# A helical minibinder against a SnoaL-like polyketide cyclase

The target, a SnoaL-like polyketide cyclase from Actinomycetota: MEDTVTPGTSTGTSTPSSDREAATALVTSWLNLWNGDYAIAEKIISESNRVHAAMFDGGDGSAVGGVSGMVSFVTQMRSLSSDLVFSIEVGPIIDGDHVVVRWVAKGHYGGGMPGAGAAVGTALAFRGVDILRVADGQVVEYWLNADTLDLMAQLQVGAS

The starting minibinder, 91 residues long: SEERRAFRRLSPRQQRLARRFVRRADRALDEAEASGSPVDMFLFWFFFQAGANFLGLYLEALPDANVDAAERFVRGLKERVDRRVDAFFAR

In silico complex, binder last:
């Protein structure tokens, strides 16, 4: 398959290889954020960022918006496991201004989930998919789908 | 309750923002409870905690903020919501 080279356009000179490199760099920074480098959020998260993660906010993503909202969301996830490590299983998959990664997160349960039966120190390994819309090198919209039943089973939430 | 007492000490701007957040959070909690779904309640709790932390930061940044009241309000709100979530999973 021949590489497509965009010759001499005046609208943001980019090539498929350059676009892939930029998306890969953004995804690396995105994982660094999830792995606890909160300072990077100011560089890669738009203040207009919206987070879509099921039904808390009615679906428009505004309840956990912007840089501070994203940091709060990541901090909450990490509060369940202080040694949590996110890595990429699949991707990035790039289509226009959308970037998709399937990730895996591994760590040990630190406590704090109401109704969880799992002992502190229980090993956690769970997966999900992030869909990112990107503008000007920043995440402006984020959709999360996670294997929530798997995580709940490992935490023994709702177990009788 | 600490939540109610702290709310009264918030500035008018803080009260307006806090009331909007609480109304949305309580509706979502009621819906998660009514669903009977452990997944829905788990997701509600997770996003509620993130949203409540963000509310705290935003309340403290408003003009004429009563910072002590904002911290106490968010703590009281979290305690109230956590009790209902815990009761849901204890069933």
């Amino acid at each position: 398959m021949e590489d497509t080279v965009t010759p001499g356009t005046s609208t943001g000179t980019s090539t498929p290889s350059s676009d892939r490199e930029a998306a890969t760099a953004l995804v690396t920074s995105w994982l660094n954020l999830w792995n606890g480098d909160y300072a990077i959020a100011e560089k890669i998260i738009s203040e207009s960022n919206r987070v879509h993660a099921a039904m808390f906010d009615g679906g428009d993503g505004s309840a956990v918006g912007g840089v501070s909202g994203m940091v709060s969301f990541v901090t909450q996830m990490r509060s369940l496991s202080s040694d949590l490590v996110f890595s990429i299983e699949v991707g990035p998959i790039i289509d226009g201004d959308h970037v998709v990664v399937r990730w895996v997160a591994k760590g040990h349960y630190g406590g704090g989930m109401p109704g969880a039966g799992a002992a502190v120190g229980t090993a956690l390994a769970f997966r999900g998919v992030d869909i990112l819309r990107v503008a000007d090198g920043q995440v402006v919209e984020y959709w999360l789908n996670a294997d929530t039943l798997d995580l709940m089973a490992q935490l023994q939430v709702g177990a009788s | 309750s600490e939540e109610r007492r702290a709310f009264r000490r918030l500035s008018p701007r803080q009260q307006r923002l806090a009331r909007r957040f609480v109304r949305r959070a309580d509706r979502a909690l009621d819906e998660a409870e009514a669903s009977g779904s452990p997944v829905d309640m788990f997701l509600f709790w997770f996003f509620f905690q993130a949203g409540a932390n963000f509310l705290g930061l935003y309340l403290e940044a408003l003009p004429d903020a009563n910072v002590d009241a904002a911290e106490r309000f968010v703590r009281g709100l979290k305690e109230r919501v956590d009790r209902r979530v815990d009761a849901f999973f204890a069933r």

The site was largely hydrophobic. It included a target loop bearing Ala54, Met55 and Phe56, a helix presenting Phe73, Gln76 and Met77, and a region where the loop from Met113 to Gly115 lay near Met152, Leu155 and Val157. The binder laid its third helix across these surfaces, while its second helix met target Phe56 and its fourth reached target Pro114 and Gly115.

All structures here were modeled, and the changes in binding were estimated from them without any experimental test.

## The Met152 patch and the margins of the site

Trial 1 made the swap F42Y, and the predicted grip on the target loosened. Phe42, on the binder's third helix, had nestled among target Met113, Thr148, Leu151, Met152 and Leu155. The tyrosine variant could not be placed reliably, so its contacts were unknown. A hydroxyl may have been costly to bury in such oily surroundings.

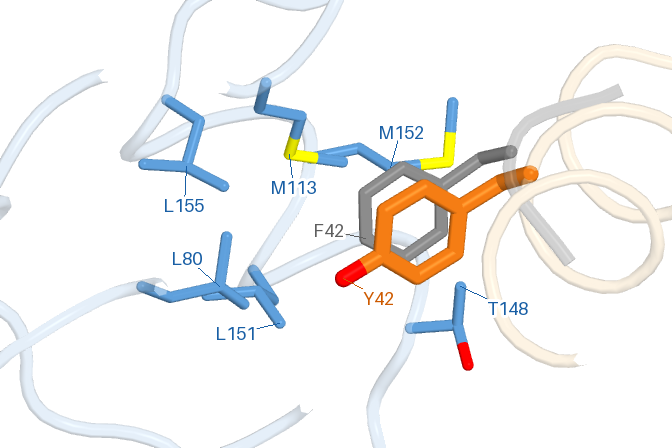
The F42Y swap, with the old side chain in gray, the new one in orange, and target residues including Met113, Leu151 and Met152 in blue. Each close-up shows one of several predicted models, with close polar atoms joined by dashes; some don't hold up in repeat predictions, and the text doesn't count them.

In trial 2, V85L basically pushed predicted binding nowhere. Valine, on the binder's fourth helix, rested against target Pro114, and leucine did the same. Either aliphatic side chain apparently served to cover the proline ring, and Val85 stayed.

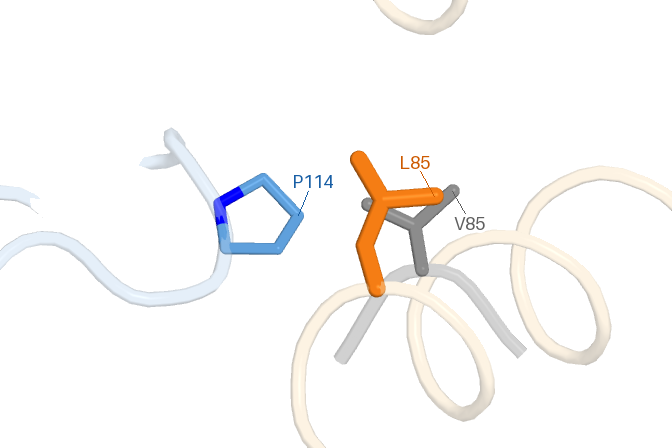
The V85L swap beside target Pro114.

With N53L in trial 3, computed recognition of the target was about equal to that of the starting design. Asn53, on the binder's third helix, had only grazed target Ser72 and Gln76. Leucine settled against Ser72, while binder Ala25 lost touch with target Phe56. A small polar partner probably offered leucine little reward, and the swap was not kept.

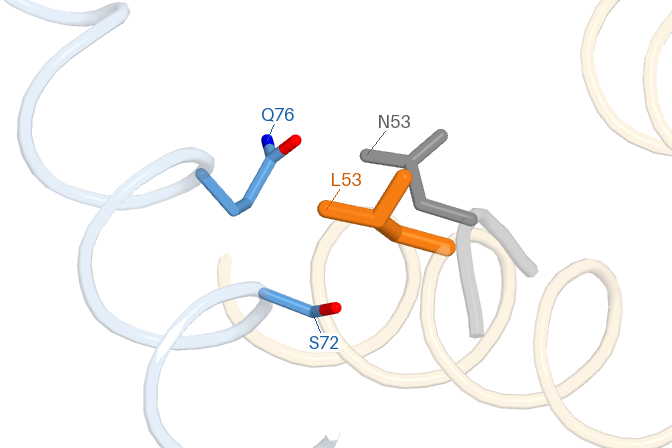
The N53L swap with target Ser72 and Gln76.

Trial 4 introduced F42R, and the modeled grip weakened. No dependable arrangement of the complex emerged. Like tyrosine, arginine brought a polar group to a position facing the target's methionines and leucines, which suggested that this patch poorly repaid the cost of stripping away water.

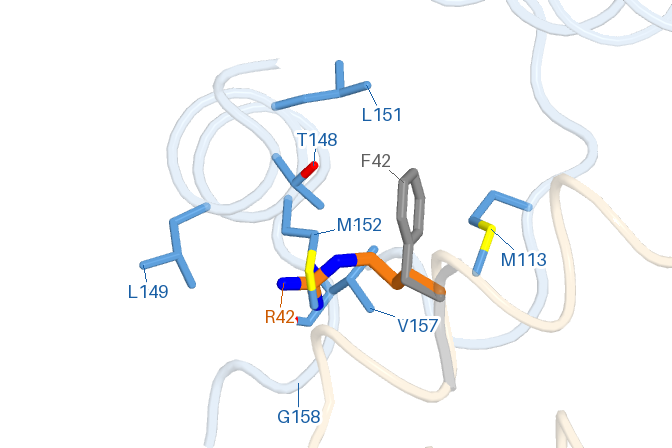
The F42R variant laid onto the earlier design's pose, near target Met113, Leu151, Met152 and Val157.

## The Gly115 loop and the periphery of the third helix

Trial 5, F89V, pushed predicted binding downward. Phe89, near the end of the binder's fourth helix, had lain against target Gly115 and Val157. The variant's placement was uncertain, but valine plausibly lacked the reach and flat face with which a ring can cover the exposed backbone of a glycine.

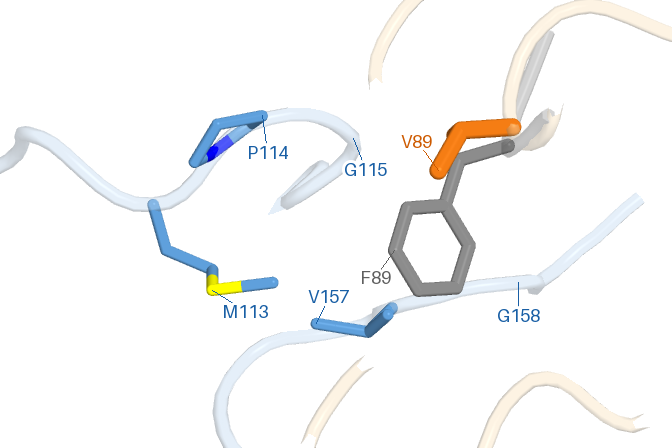
The F89V variant laid onto the earlier design's pose, near target Pro114, Gly115 and Val157.

In the F89I variant of trial 6, predicted recognition was poorer than in the starting design, still the best design so far. Again the model gave no trustworthy contacts. Isoleucine is larger than valine and strongly hydrophobic, so greasiness alone seemed insufficient to replace the ring.

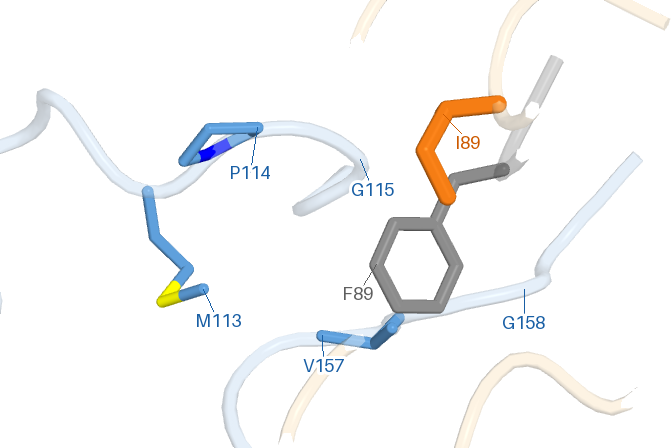
The F89I swap with target Met113, Pro114, Gly115 and Val157.

Trial 7 made the swap Y58R, and the predicted grip tightened greatly. Neither tyrosine nor arginine at this position on the binder's third helix kept a steady contact with the target. Elsewhere, binder Phe47 traded target Phe56 for Met55, but the contacts did not explain so large a gain. The Y58R variant became the best design so far.

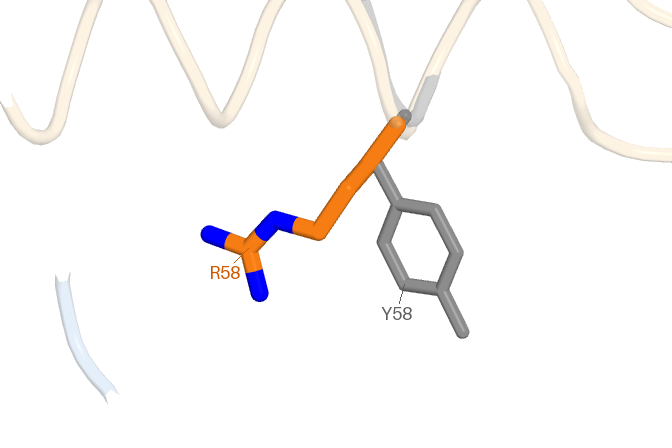
The Y58R swap, with no target residue close enough to be drawn.

Added to that design in trial 8, F89K drove computed binding sharply downward. Binder Phe89 had been touching target Met113, Gly115 and Val157, whereas the lysine variant found no convincing position. A flexible, charged chain was presumably a poor match for these nonpolar partners.

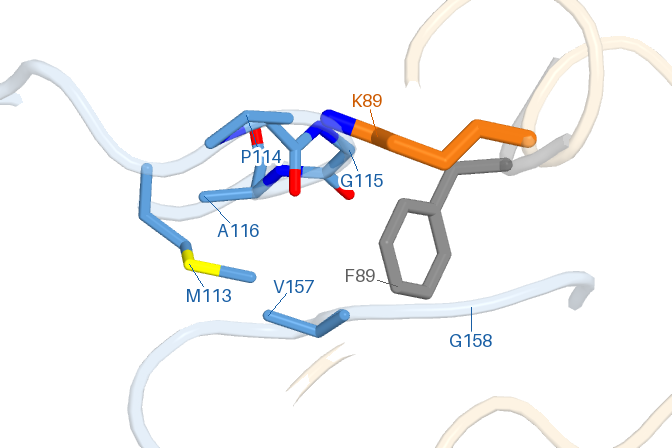
The F89K variant laid onto the earlier design's pose, near target Met113, Gly115 and Val157.

## Between the Gln76 helix and the Pro114 loop

With W45L in trial 9, modeled recognition was far poorer than in the best design so far. Trp45, on the binder's third helix, had spanned target Leu80, Met113 and Pro114, while leucine reached only Pro114. Binder Leu43 and Val85 also lost contacts, and new ones made by binder Phe46, Phe47 and Phe54 did not compensate. The broad indole seemed to bridge a gap between helix and loop that was too wide for leucine.

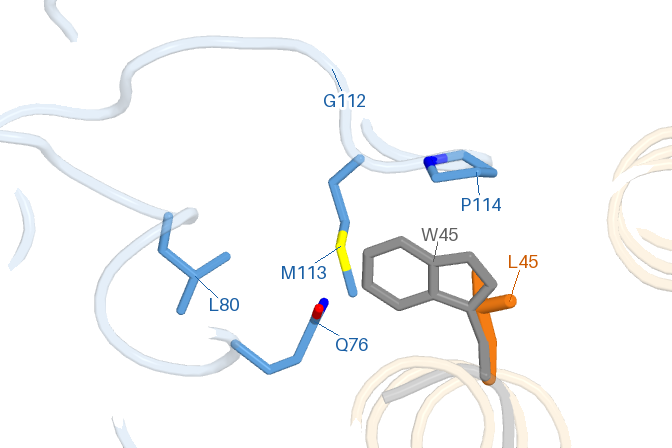
The W45L swap with target Leu80, Met113 and Pro114.

In trial 10, the F46S variant was predicted to grip the target more loosely. Phe46, on the same binder helix, had pressed against target Phe73, Gln76, Met77 and Leu80. Serine merely brushed Gln76, probably leaving a hydrophobic hollow unfilled.

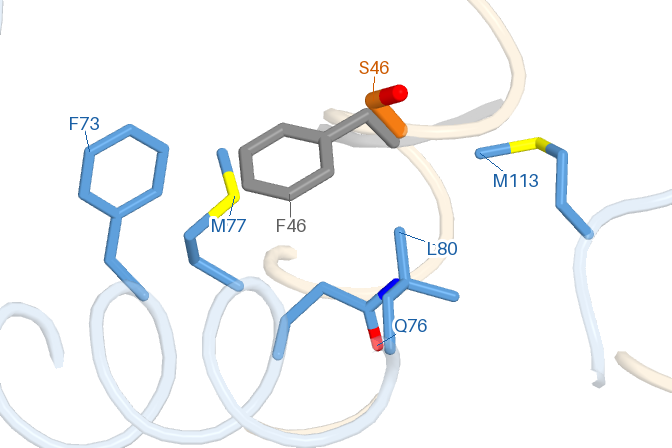
The F46S swap with target Phe73, Gln76, Met77 and Leu80.

Basically, Q49Y in trial 11 moved computed binding neither up nor down. Binder Gln49 had leaned on target Gln76, which tyrosine scarcely reached. Backbone hydrogen bonds appeared from binder Phe46 to target Gln76 and from binder Ala50 to target Ser72, while binder Phe42 and Leu43 gave up some packing. Gains and losses may have canceled, and Gln49 was retained.

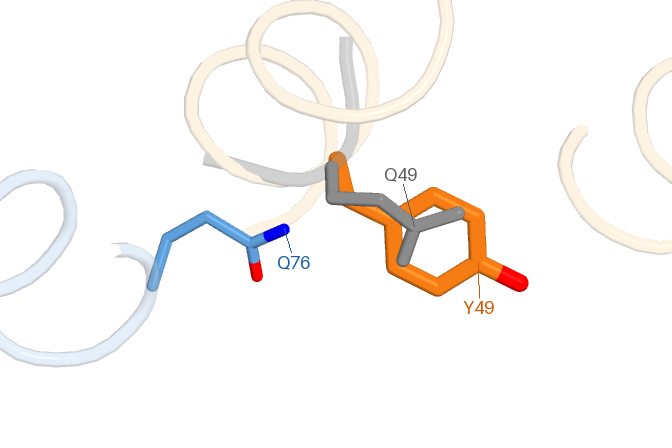
The Q49Y swap beside target Gln76.

In the F46E variant of trial 12, predicted recognition fell far below that of the best design so far. The complex could not be modeled with confidence. Like serine, glutamate removed the ring that had met target Phe73, Met77 and Leu80, and it likely added the penalty of bringing a charge to that nonpolar surface.

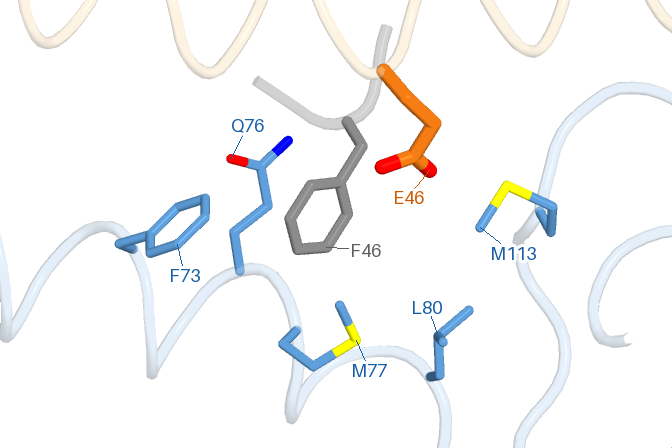
The F46E swap with target Phe73, Met77 and Leu80.

Trial 13 repeated F89I, now alongside Arg58, and the modeled grip loosened greatly. This time contacts could be read: isoleucine touched target Pro114 and Gly115 but missed Met113 and Val157, which the ring had reached. Binder Val39 also parted from target Leu149, and binder Phe42 from target Thr148 and Leu151, although other contacts formed farther along the third helix. The ring at position 89 may therefore have helped to seat this whole side of the binder.

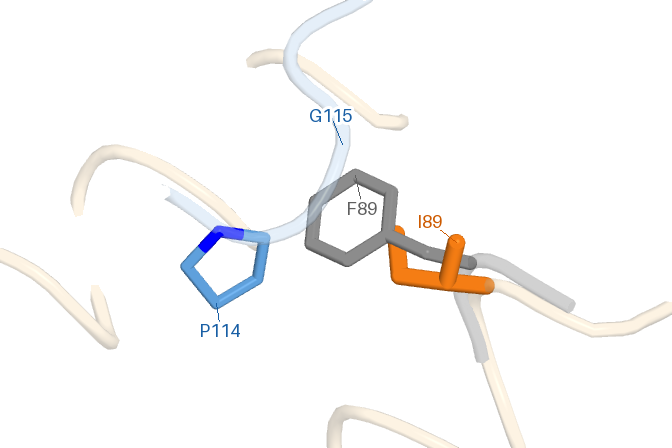
The F89I swap near target Pro114 and Gly115, with the old binder laid onto the new pose.

## The surface around Phe73

In trial 14, A50F pushed predicted binding strongly upward. Ala50, on the binder's third helix, had touched target Phe73 and Gln76, and phenylalanine extended that contact to Met77. The binder also shifted on the target. Its Arg24 formed a salt bridge with target Asp57, its Pro38 met target Gly158 and its Leu43 met target Met152, while its Val39 and Phe42 shed some contacts. The ring probably filled space that alanine had left open, though the new seating may have contributed too. Y58R+A50F became the best design so far.

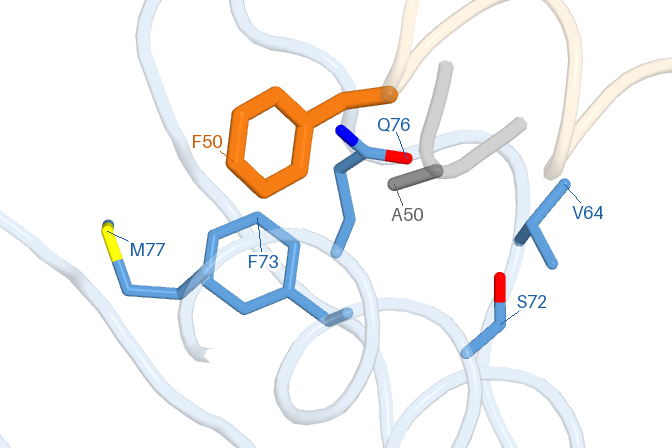
The A50F swap with target Phe73, Gln76 and Met77.

With F50L in trial 15, computed recognition was much poorer than in that design. Leucine kept target Phe73 and Gln76, even gaining a backbone hydrogen bond to the latter, but lost Met77. Binder Gln49 no longer rested on Gln76, and binder Asn53 lost its hydrogen bond to it. Since neither alanine nor leucine reached Met77, the length and aromatic face of phenylalanine appeared to matter.

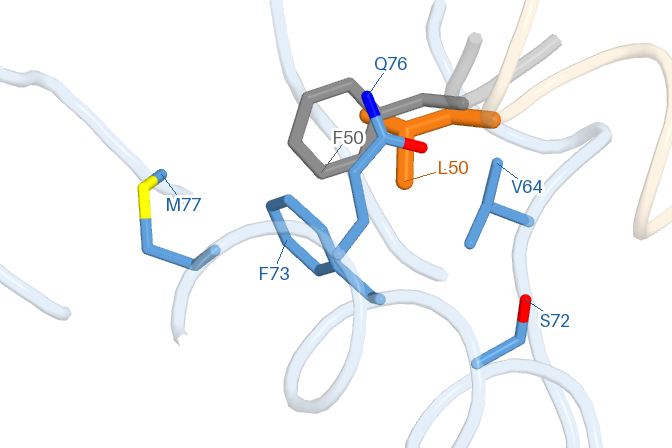
The F50L swap with target Phe73, Gln76 and Met77.

## The Phe56 loop and the Thr148 helix

Trial 16 introduced F47Q, and the predicted grip tightened. Phe47, on the binder's third helix, had lain along target Ala54, Met55 and Phe56. Glutamine preserved those contacts and added a hydrogen bond to the backbone of Phe56. Binder Phe42, Phe46 and Phe54 also picked up target Met113, Thr148 and Val51, respectively. Loops often leave backbone groups unpaired, and an amide could plausibly satisfy one where a phenyl ring could not. The swap was carried forward with Y58R and A50F.

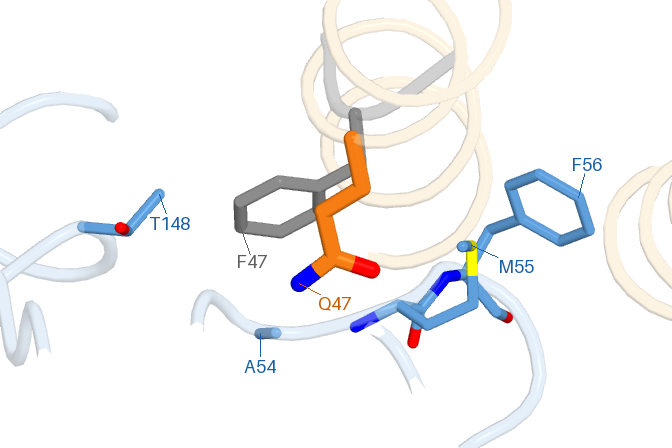
The F47Q swap with target Ala54, Met55 and Phe56.

In trial 17, L43T sent modeled binding downward. Binder Leu43 had sat against target Thr148, whereas threonine only skimmed target Met152, and binder Phe54 lost its contact with target Val51. Threonine is shorter, more polar and less comfortable in a helix than leucine, and any of these traits could have contributed.

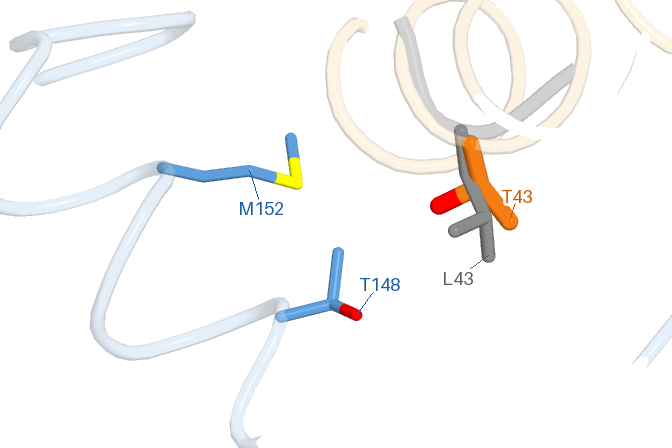
The L43T swap with target Thr148 and Met152.

In the F42A variant of trial 18, predicted recognition roughly matched that of the best design so far. Binder Phe42 had contacted target Met113, Met152, Leu155 and Val157, of which alanine kept only Val157, and binder Gln47 lost its hydrogen bond. However, binder Phe46, a helical turn away, now reached target Leu80, Met113 and Met152, perhaps making up the difference. The earlier losses with tyrosine and arginine thus seemed to reflect their polarity or added length, although those trials preceded the shift in pose. Phe42 was retained.

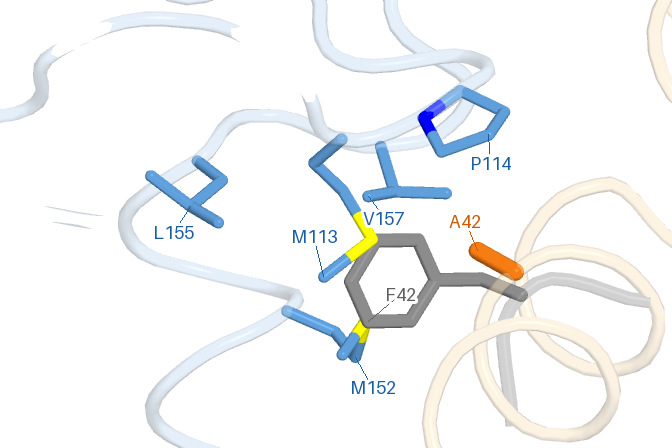
The F42A swap with target Met113, Met152, Leu155 and Val157.

## The interface as a whole

The best design overall was Y58R+A50F+F47Q, from trial 16. It was predicted to bind far better than the starting design, and its interface was modeled with confidence.

Its sequence: SEERRAFRRLSPRQQRLARRFVRRADRALDEAEASGSPVDMFLFWFQFQFGANFLGLRLEALPDANVDAAERFVRGLKERVDRRVDAFFAR

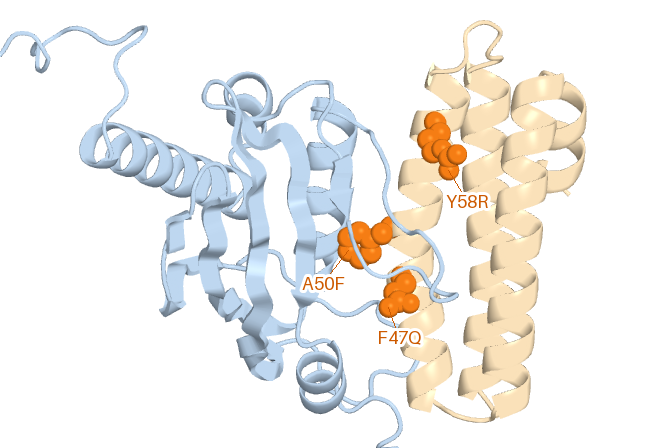
The whole final complex, with the target in pale blue, the binder in pale orange and the side chains that differ from the start as orange spheres.

The predictions favored a binder whose third helix presented large aromatic side chains: Trp45 against target Met113 and Pro114, Phe46 against target Met77, Thr148 and Leu151, and Phe50 against target Phe73, Gln76 and Met77. They also favored Phe89 on the fourth helix, covering the target's Gly115 loop, and leucine over threonine at binder position 43.

Polar side chains suited particular places. The models preferred glutamine at binder position 47, where it could hydrogen-bond to the target's backbone, and arginine at 58, for reasons the contacts did not reveal. In the final model, binder Arg24 also paired with target Asp57, and binder Asn53 with target Gln76. Binder positions 49, 53 and 85 tolerated the swaps tried, and position 42 accepted alanine in the final design.

The changes to avoid, by these predictions, were tyrosine or arginine at binder position 42, polar or charged residues at 46, a charge at 89, and smaller aliphatic substitutes for the rings at 45, 50 and 89.